Target: Transposase IS30-like HTH domain-containing protein, from Oscillospiraceae

Target sequence: MAKHMTQDDRKVLEARYNAGQSVAGIARAMSFNYSTIYKELKRGDTGKMDANGRAGYSAELGQKRLYNAKQRLRYRADCPEE

Starting minibinder sequence: MSEHQREAVREFVEALRSGRPDRPHRARMAQHERLVAEGKTPDDPSLSEGAREALIIMREVKRRLQ

Folding the sequences together gives this model.
């Protein structure tokens, strides 16, 4: 089973990714499955191109989206996703 | 090719065959096309690890699809 990423992990991912490191290399270095890192990149996707020519990632955005998803489950909410 | 890179290739192939690659996959495809258009190869020492990986992975993805 894949382990869960903490917010500290998201910050490390952000730093390595912004430095231009490979996603597979980051996954190996952080001892996560590739799919775990990829899901986080998708969760925190800024919608913009970064300086390395890849989809931009924000650890802050990743955390906010994860938190918002968890709040929706807890409340059985009909709240919008913001 | 590393085990993580092989997983990346499998996930990319699956996404393309499903017809629904999400934005990070599409962005990697665009990065690869740009690097190819610039004449870059995986052995270029100026490439970041991520750019080199894009060239390596997308070459294998294309091979598996055609």
């Amino acid at each position: 089973m894949a382990k869960h990423m903490t917010q500290d992990d998201r910050k490390v991912l952000e730093a390595r990714y912004n430095a231009g490191q490979s996603v597979a290399g980051i996954a190996r270095a952080m001892s996560f499955n590739y799919s775990t890192i990829y899901k986080e990149l998708k969760r925190g996707d800024t919608g913009k191109m970064d300086a390395n020519g890849r989809a931009g990632y924000s650890a802050e955005l990743g955390q906010k989206r994860l938190y918002n998803a968890k709040q929706r489950l807890r409340y059985r909410a009909d709240c919008p996703e913001e | 090719m590393s085990e993580h890179q092989r997983e990346a290739v499998r996930e990319f192939v699956e996404a393309l065959r499903s017809g629904r690659p999400d934005r990070p996959h599409r962005a990697r495809m665009a990065q690869h096309e740009r690097l190819v258009a610039e004449g870059k190869t995986p052995d270029d020492p100026s490439l970041s690890e991520g750019a080199r990986e894009a060239l390596i992975i997308m070459r294998e993805v294309k091979r598996r699809l055609q």

All structures and binding effects described here come from prediction, not measurement.

## Variant 1: E49R

Problem: What happens when E49R reverses a charge in the binder's third helix?

Solution: The edit is predicted to diminish binding greatly. E49 rests against target Q21 and S22, whereas the arginine variant cannot be placed reliably. An acidic residue may better suit this positively charged target.

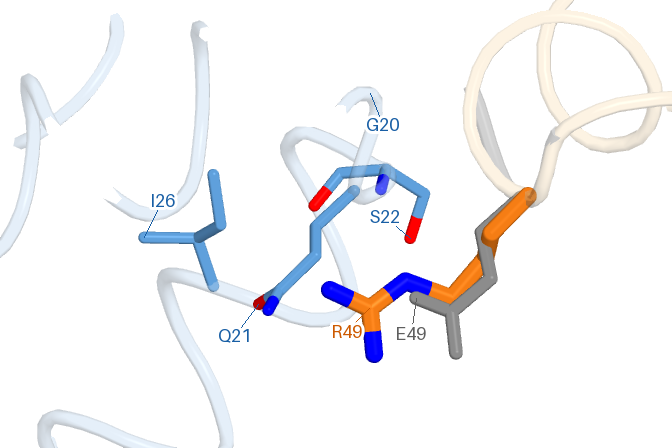
E49R overlaid on the parent's pose near target G20, Q21 and S22, with the old side chain gray, the new one orange and target residues blue. In every panel, a dashed line is a polar contact in that particular model; the text goes by what most predictions agree on, which may be fewer bonds.

## Variant 2: E49D

Problem: What if E49D keeps the charge but shortens the side chain?

Solution: This is predicted to be neutral, and the parent stays. Aspartate still meets target Q21 but no longer S22, suggesting that the extra reach matters little.

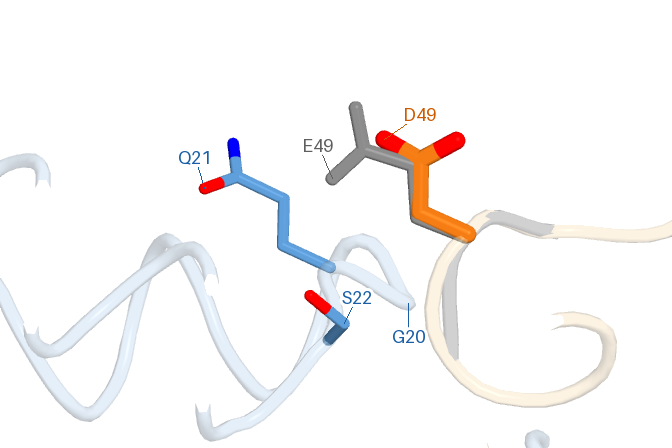
E49D beside target G20, Q21 and S22.

## Variant 3: H4L

Problem: How does H4L fare in the binder's first helix?

Solution: It is computed to be unfavorable. Leucine still lies against target A24, A27 and R28, but loses histidine's contact with Y34 and its hydrogen bond to the F32 backbone. A new hydrogen bond from binder R28 to target Y34 apparently cannot compensate.

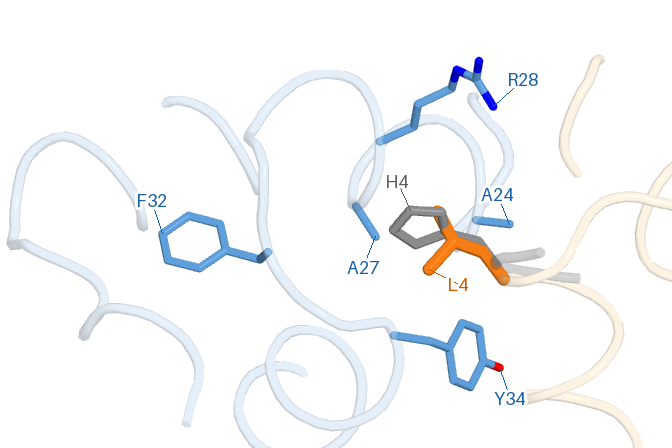
H4L among target A24, A27, R28, F32 and Y34.

## Variant 4: A27L and E49D

Problem: What comes of pairing A27L, in the second helix, with E49D?

Solution: The pair is predicted to boost binding, and this variant becomes the parent. Alanine touched only target A55, while leucine also reaches R54; binder R23 gives up its A55 contact. D49 again meets only target Q21. Since E49D alone is neutral, leucine's larger nonpolar surface probably supplies the gain.

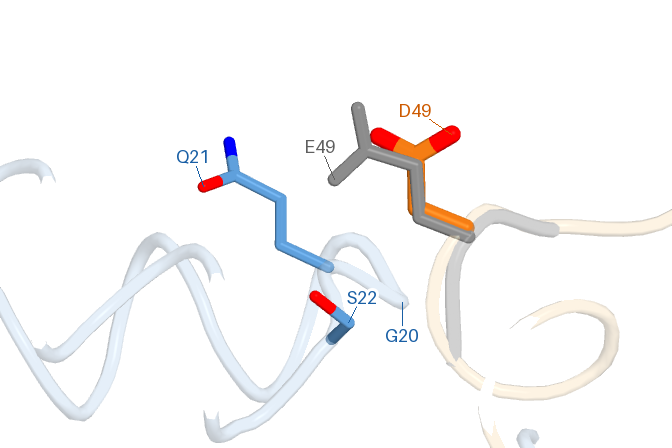
E49D, one edit of the pair, near target G20, Q21 and S22.

## Variant 5: A8I and E11D

Problem: How does the first helix respond to A8I together with E11D?

Solution: The combination is predicted to be very harmful. In the parent, both positions touch target Y34, and E11 also meets S35; the variant has no dependable binding arrangement. Crowding by isoleucine or aspartate's shorter reach could be responsible, but their effects cannot be separated.

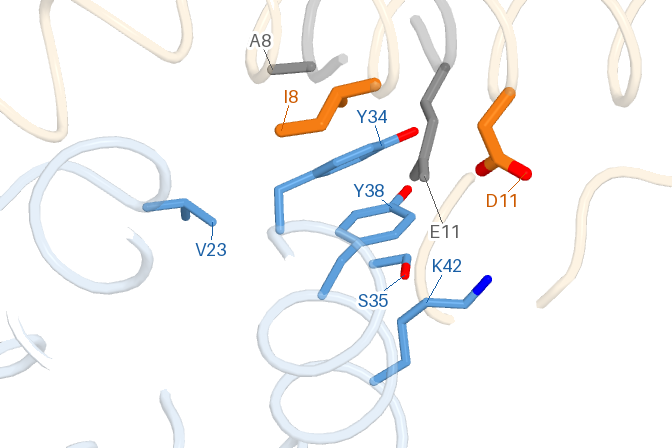
A8I and E11D near target Y34, S35 and Y38.

## Variant 6: E11M

Problem: What if E11M replaces that glutamate with a flexible, nonpolar side chain?

Solution: The edit is predicted to be beneficial and joins the parent. Methionine keeps the contacts with target Y34 and S35 and adds Y38, while binder R23 settles against target D45. Methionine plausibly suits the tyrosine rings better than a charged group does.

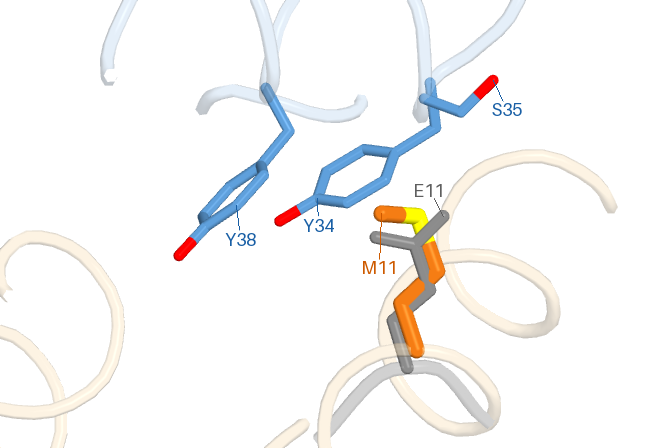
E11M with target Y34, S35 and Y38.

## Variant 7: P24I

Problem: What does P24I do near the start of the second helix?

Solution: It is predicted to be harmless but brings no gain, so proline stays. Isoleucine retains target Y38 and K42 and trades A55 for L41. Binder D22 gains a hydrogen bond to target Y38, while binder L27 loses target M49. These exchanges may cancel out.

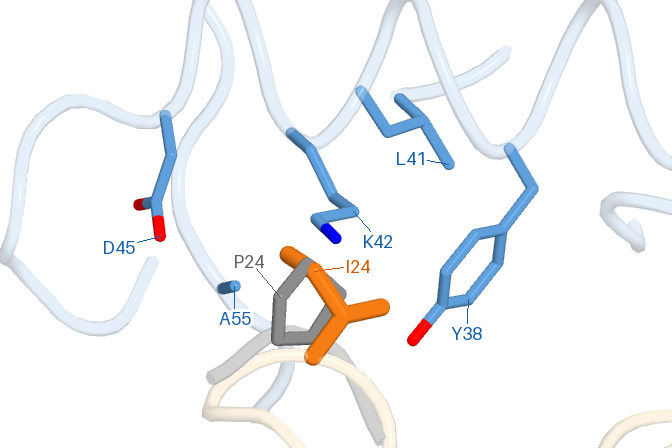
P24I near target Y38, L41, K42 and A55.

## Variant 8: H25W

Problem: How does a larger ring, H25W, fare at the next position?

Solution: Tryptophan is predicted to diminish binding. It touches target Y34 and still contacts and hydrogen-bonds to Y38, but the bond from the binder's backbone to Y38 disappears, as does binder L27's contact with target M49. The bulk may shift the helix.

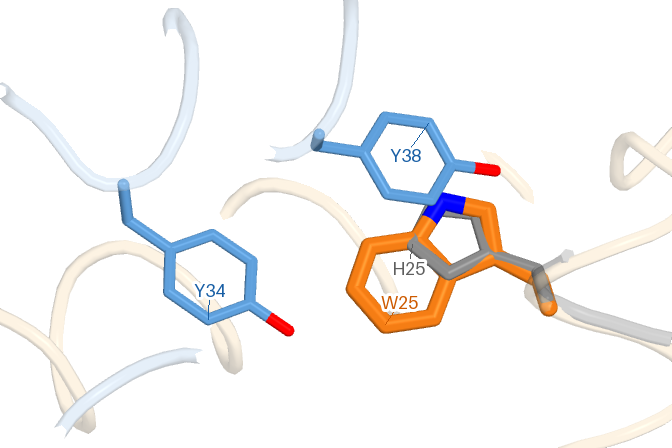
H25W beside target Y34 and Y38.

## Variant 9: A8V

Problem: What follows from the modest enlargement A8V in the first helix?

Solution: It is computed to be strongly unfavorable. Valine touches target Y34 as alanine did, but binder H4 loses its contact with that ring. There seems to be too little room for a branched side chain, which also fits the variant containing A8I.

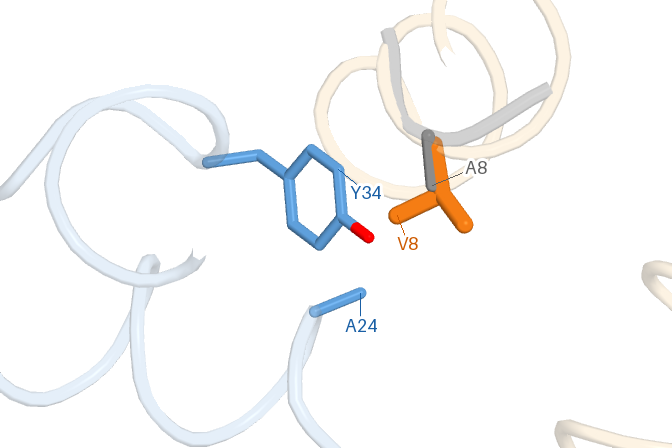
A8V near target A24 and Y34.

## Variant 10: E53M

Problem: What does another glutamate-to-methionine edit, E53M, do in the third helix?

Solution: This one is predicted to be highly deleterious. E53 hydrogen-bonds to target S22 and the backbone of V23 and A24, at the start of a helix, where a negative charge is well suited. Methionine cannot replace those bonds, which may explain why no reliable complex emerges.

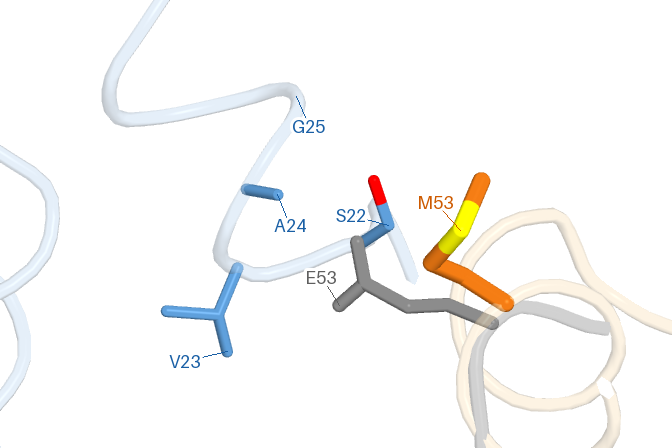
E53M overlaid on the parent's pose near target S22, V23 and A24.

## Variant 11: M11G

Problem: What happens when M11G removes the side chain at binder position 11?

Solution: Removal is predicted to diminish binding sharply. Methionine's contacts with target Y34, S35 and Y38 vanish, and glycine may also loosen the helix. Binder L27 loses target M49, and a new hydrogen bond from binder D22 to target Y38 appears insufficient to compensate.

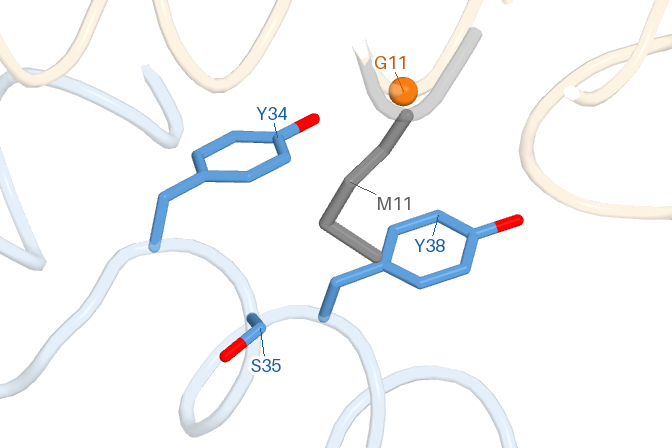
M11G with target Y34, S35 and Y38.

## Variant 12: E7Y and R34M

Problem: How do E7Y in the first helix and R34M in the second fare together?

Solution: They are computed to be very unfavorable, leaving the binder's placement uncertain. In the parent, E7 hydrogen-bonds to target S35 and the backbone of Y34 and S35, while binder R34 bonds to the target's G53 backbone. Losing either polar anchor could account for the result.

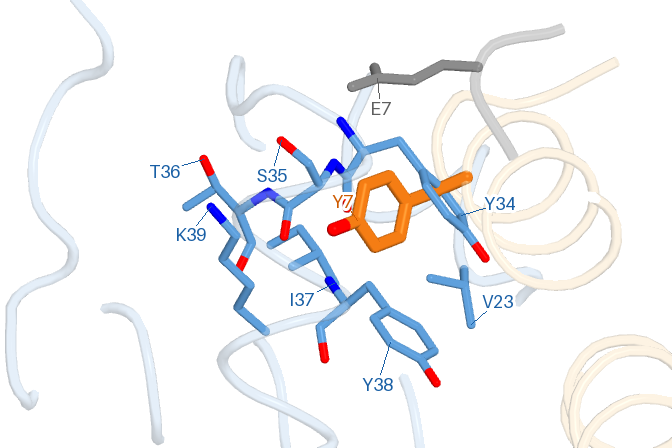
E7Y overlaid on the parent's pose near target Y34, S35 and Y38.

## Variant 13: R23L

Problem: What is the effect of R23L at the start of the second helix?

Solution: Leucine is predicted to be very harmful. Arginine forms a salt bridge with target D45 and hydrogen bonds to the backbone of G47 and K48; leucine merely rests on G47. This target loop seems to need arginine's reach and polar tip.

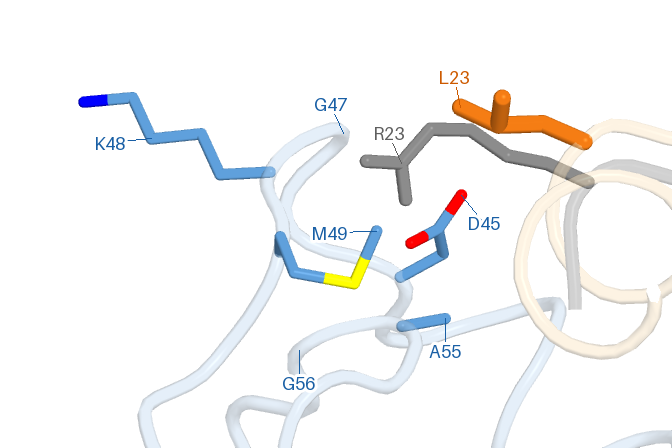
R23L beside target D45, G47 and K48.

## Variant 14: Q31L

Problem: What about leucine farther along that helix, as Q31L?

Solution: The edit is predicted to be neutral and is not kept. Contact with target R54 survives, while the hydrogen bond to the N52 backbone is lost. That bond may contribute little, or nonpolar contact may offset it.

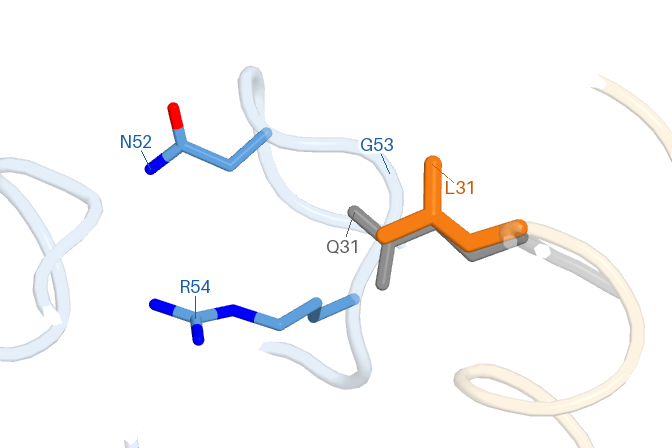
Q31L near target N52, G53 and R54.

## Variant 15: D49M

Problem: How does binder position 49 respond to the nonpolar edit D49M?

Solution: Methionine is computed to be strongly unfavorable, and no trustworthy bound arrangement is found. Aspartate only touches target Q21, so its contacts do not explain so large an effect. As with E49R, the lost negative charge may matter.

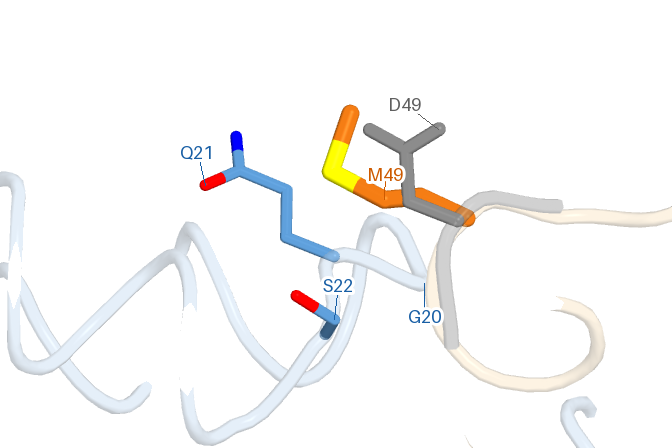
D49M overlaid on the parent's pose near target G20, Q21 and S22.

## Variant 16: S46T

Problem: What does S46T do in the loop before the binder's third helix?

Solution: It is predicted to be neutral, so serine stays. Neither residue makes lasting contact with the target, and binder R23's looser fit against target D45 appears to cost little.

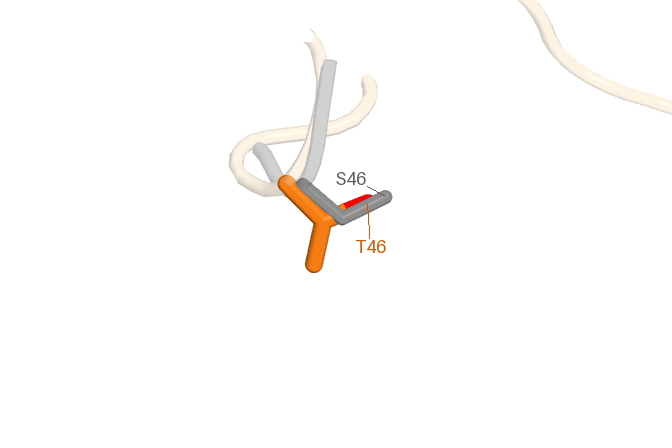
S46T, with no target residue near enough to be drawn.

## Variant 17: D49P

Problem: What if D49P puts proline near the start of the third helix?

Solution: Proline is predicted to be highly deleterious. The binder sits differently, with position 49 leaving target Q21 and only grazing A51. Loss of the acid is again a possible cause, perhaps compounded by proline's rigid backbone.

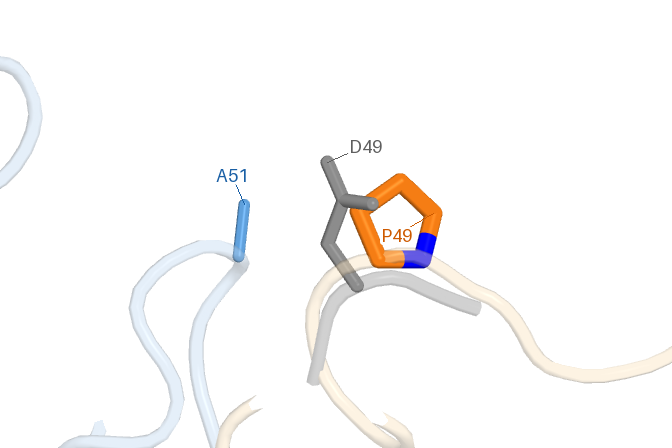
D49P near target A51, with the parent overlaid on the new pose.

## Variant 18: D22K

Problem: How does the charge reversal D22K fare in the loop before the second helix?

Solution: It is predicted to diminish binding greatly, and the complex cannot be modelled with confidence. D22 forms a salt bridge with target K42, so lysine probably turns attraction into repulsion.

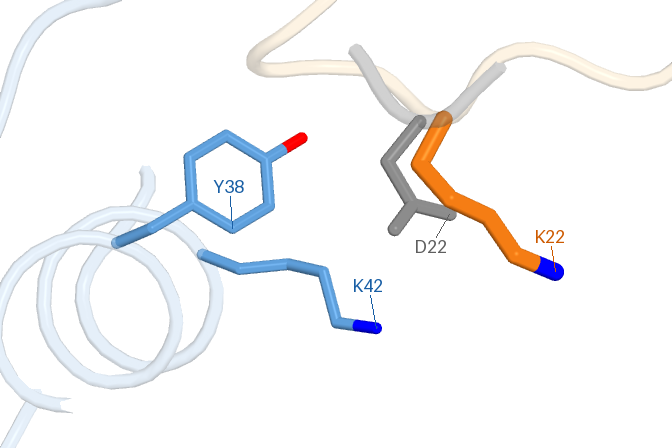
D22K overlaid on the parent's pose near target Y38 and K42.

## Variant 19: R28M

Problem: What comes of R28M in the binder's second helix?

Solution: The edit is predicted to be helpful and is kept. Arginine's hydrogen bond to target Y34 gives way to a glancing contact, and binder E53 no longer presses against target A24, though it still bonds to that backbone. These contacts do not explain the gain.

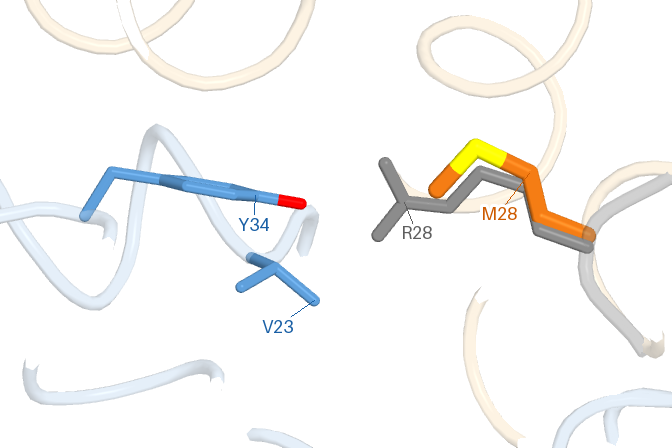
R28M near target V23 and Y34.

## What the predictions favor

Variant 19 is the best design overall. It carries E11M, A27L, R28M and E49D, has a confidently modelled interface, and is predicted to bind far better than the starting design.

Final sequence: MSEHQREAVRMFVEALRSGRPDRPHRLMMAQHERLVAEGKTPDDPSLSDGAREALIIMREVKRRLQ

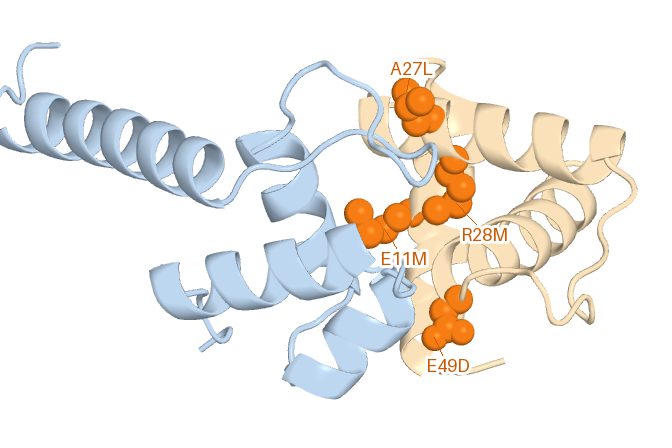
The final complex, with the target pale blue, the binder pale orange and side chains that differ from the start as orange spheres.

Around target Y34 and Y38, the predictions favor a close fit: a long nonpolar side chain at binder position 11, a small alanine at 8, and hydrogen-bonding histidines at 4 and 25. Methionine is preferred to arginine at binder position 28, and leucine at 27 appears to suit target R54 and A55.

They also favor charged anchors around that patch: binder D22 against target K42, binder R23 against target D45 and its loop, and binder E53 against target S22, V23 and A24. Binder position 49 does best with an acid of either length. Binder E7 and R34 seem worth keeping, although they were only changed together.

The binder tolerates P24I, Q31L and S46T without predicted gain. The predictions argue against branching at 8, glycine at 11, leucine at 4, tryptophan at 25, and removing or reversing the anchoring charges.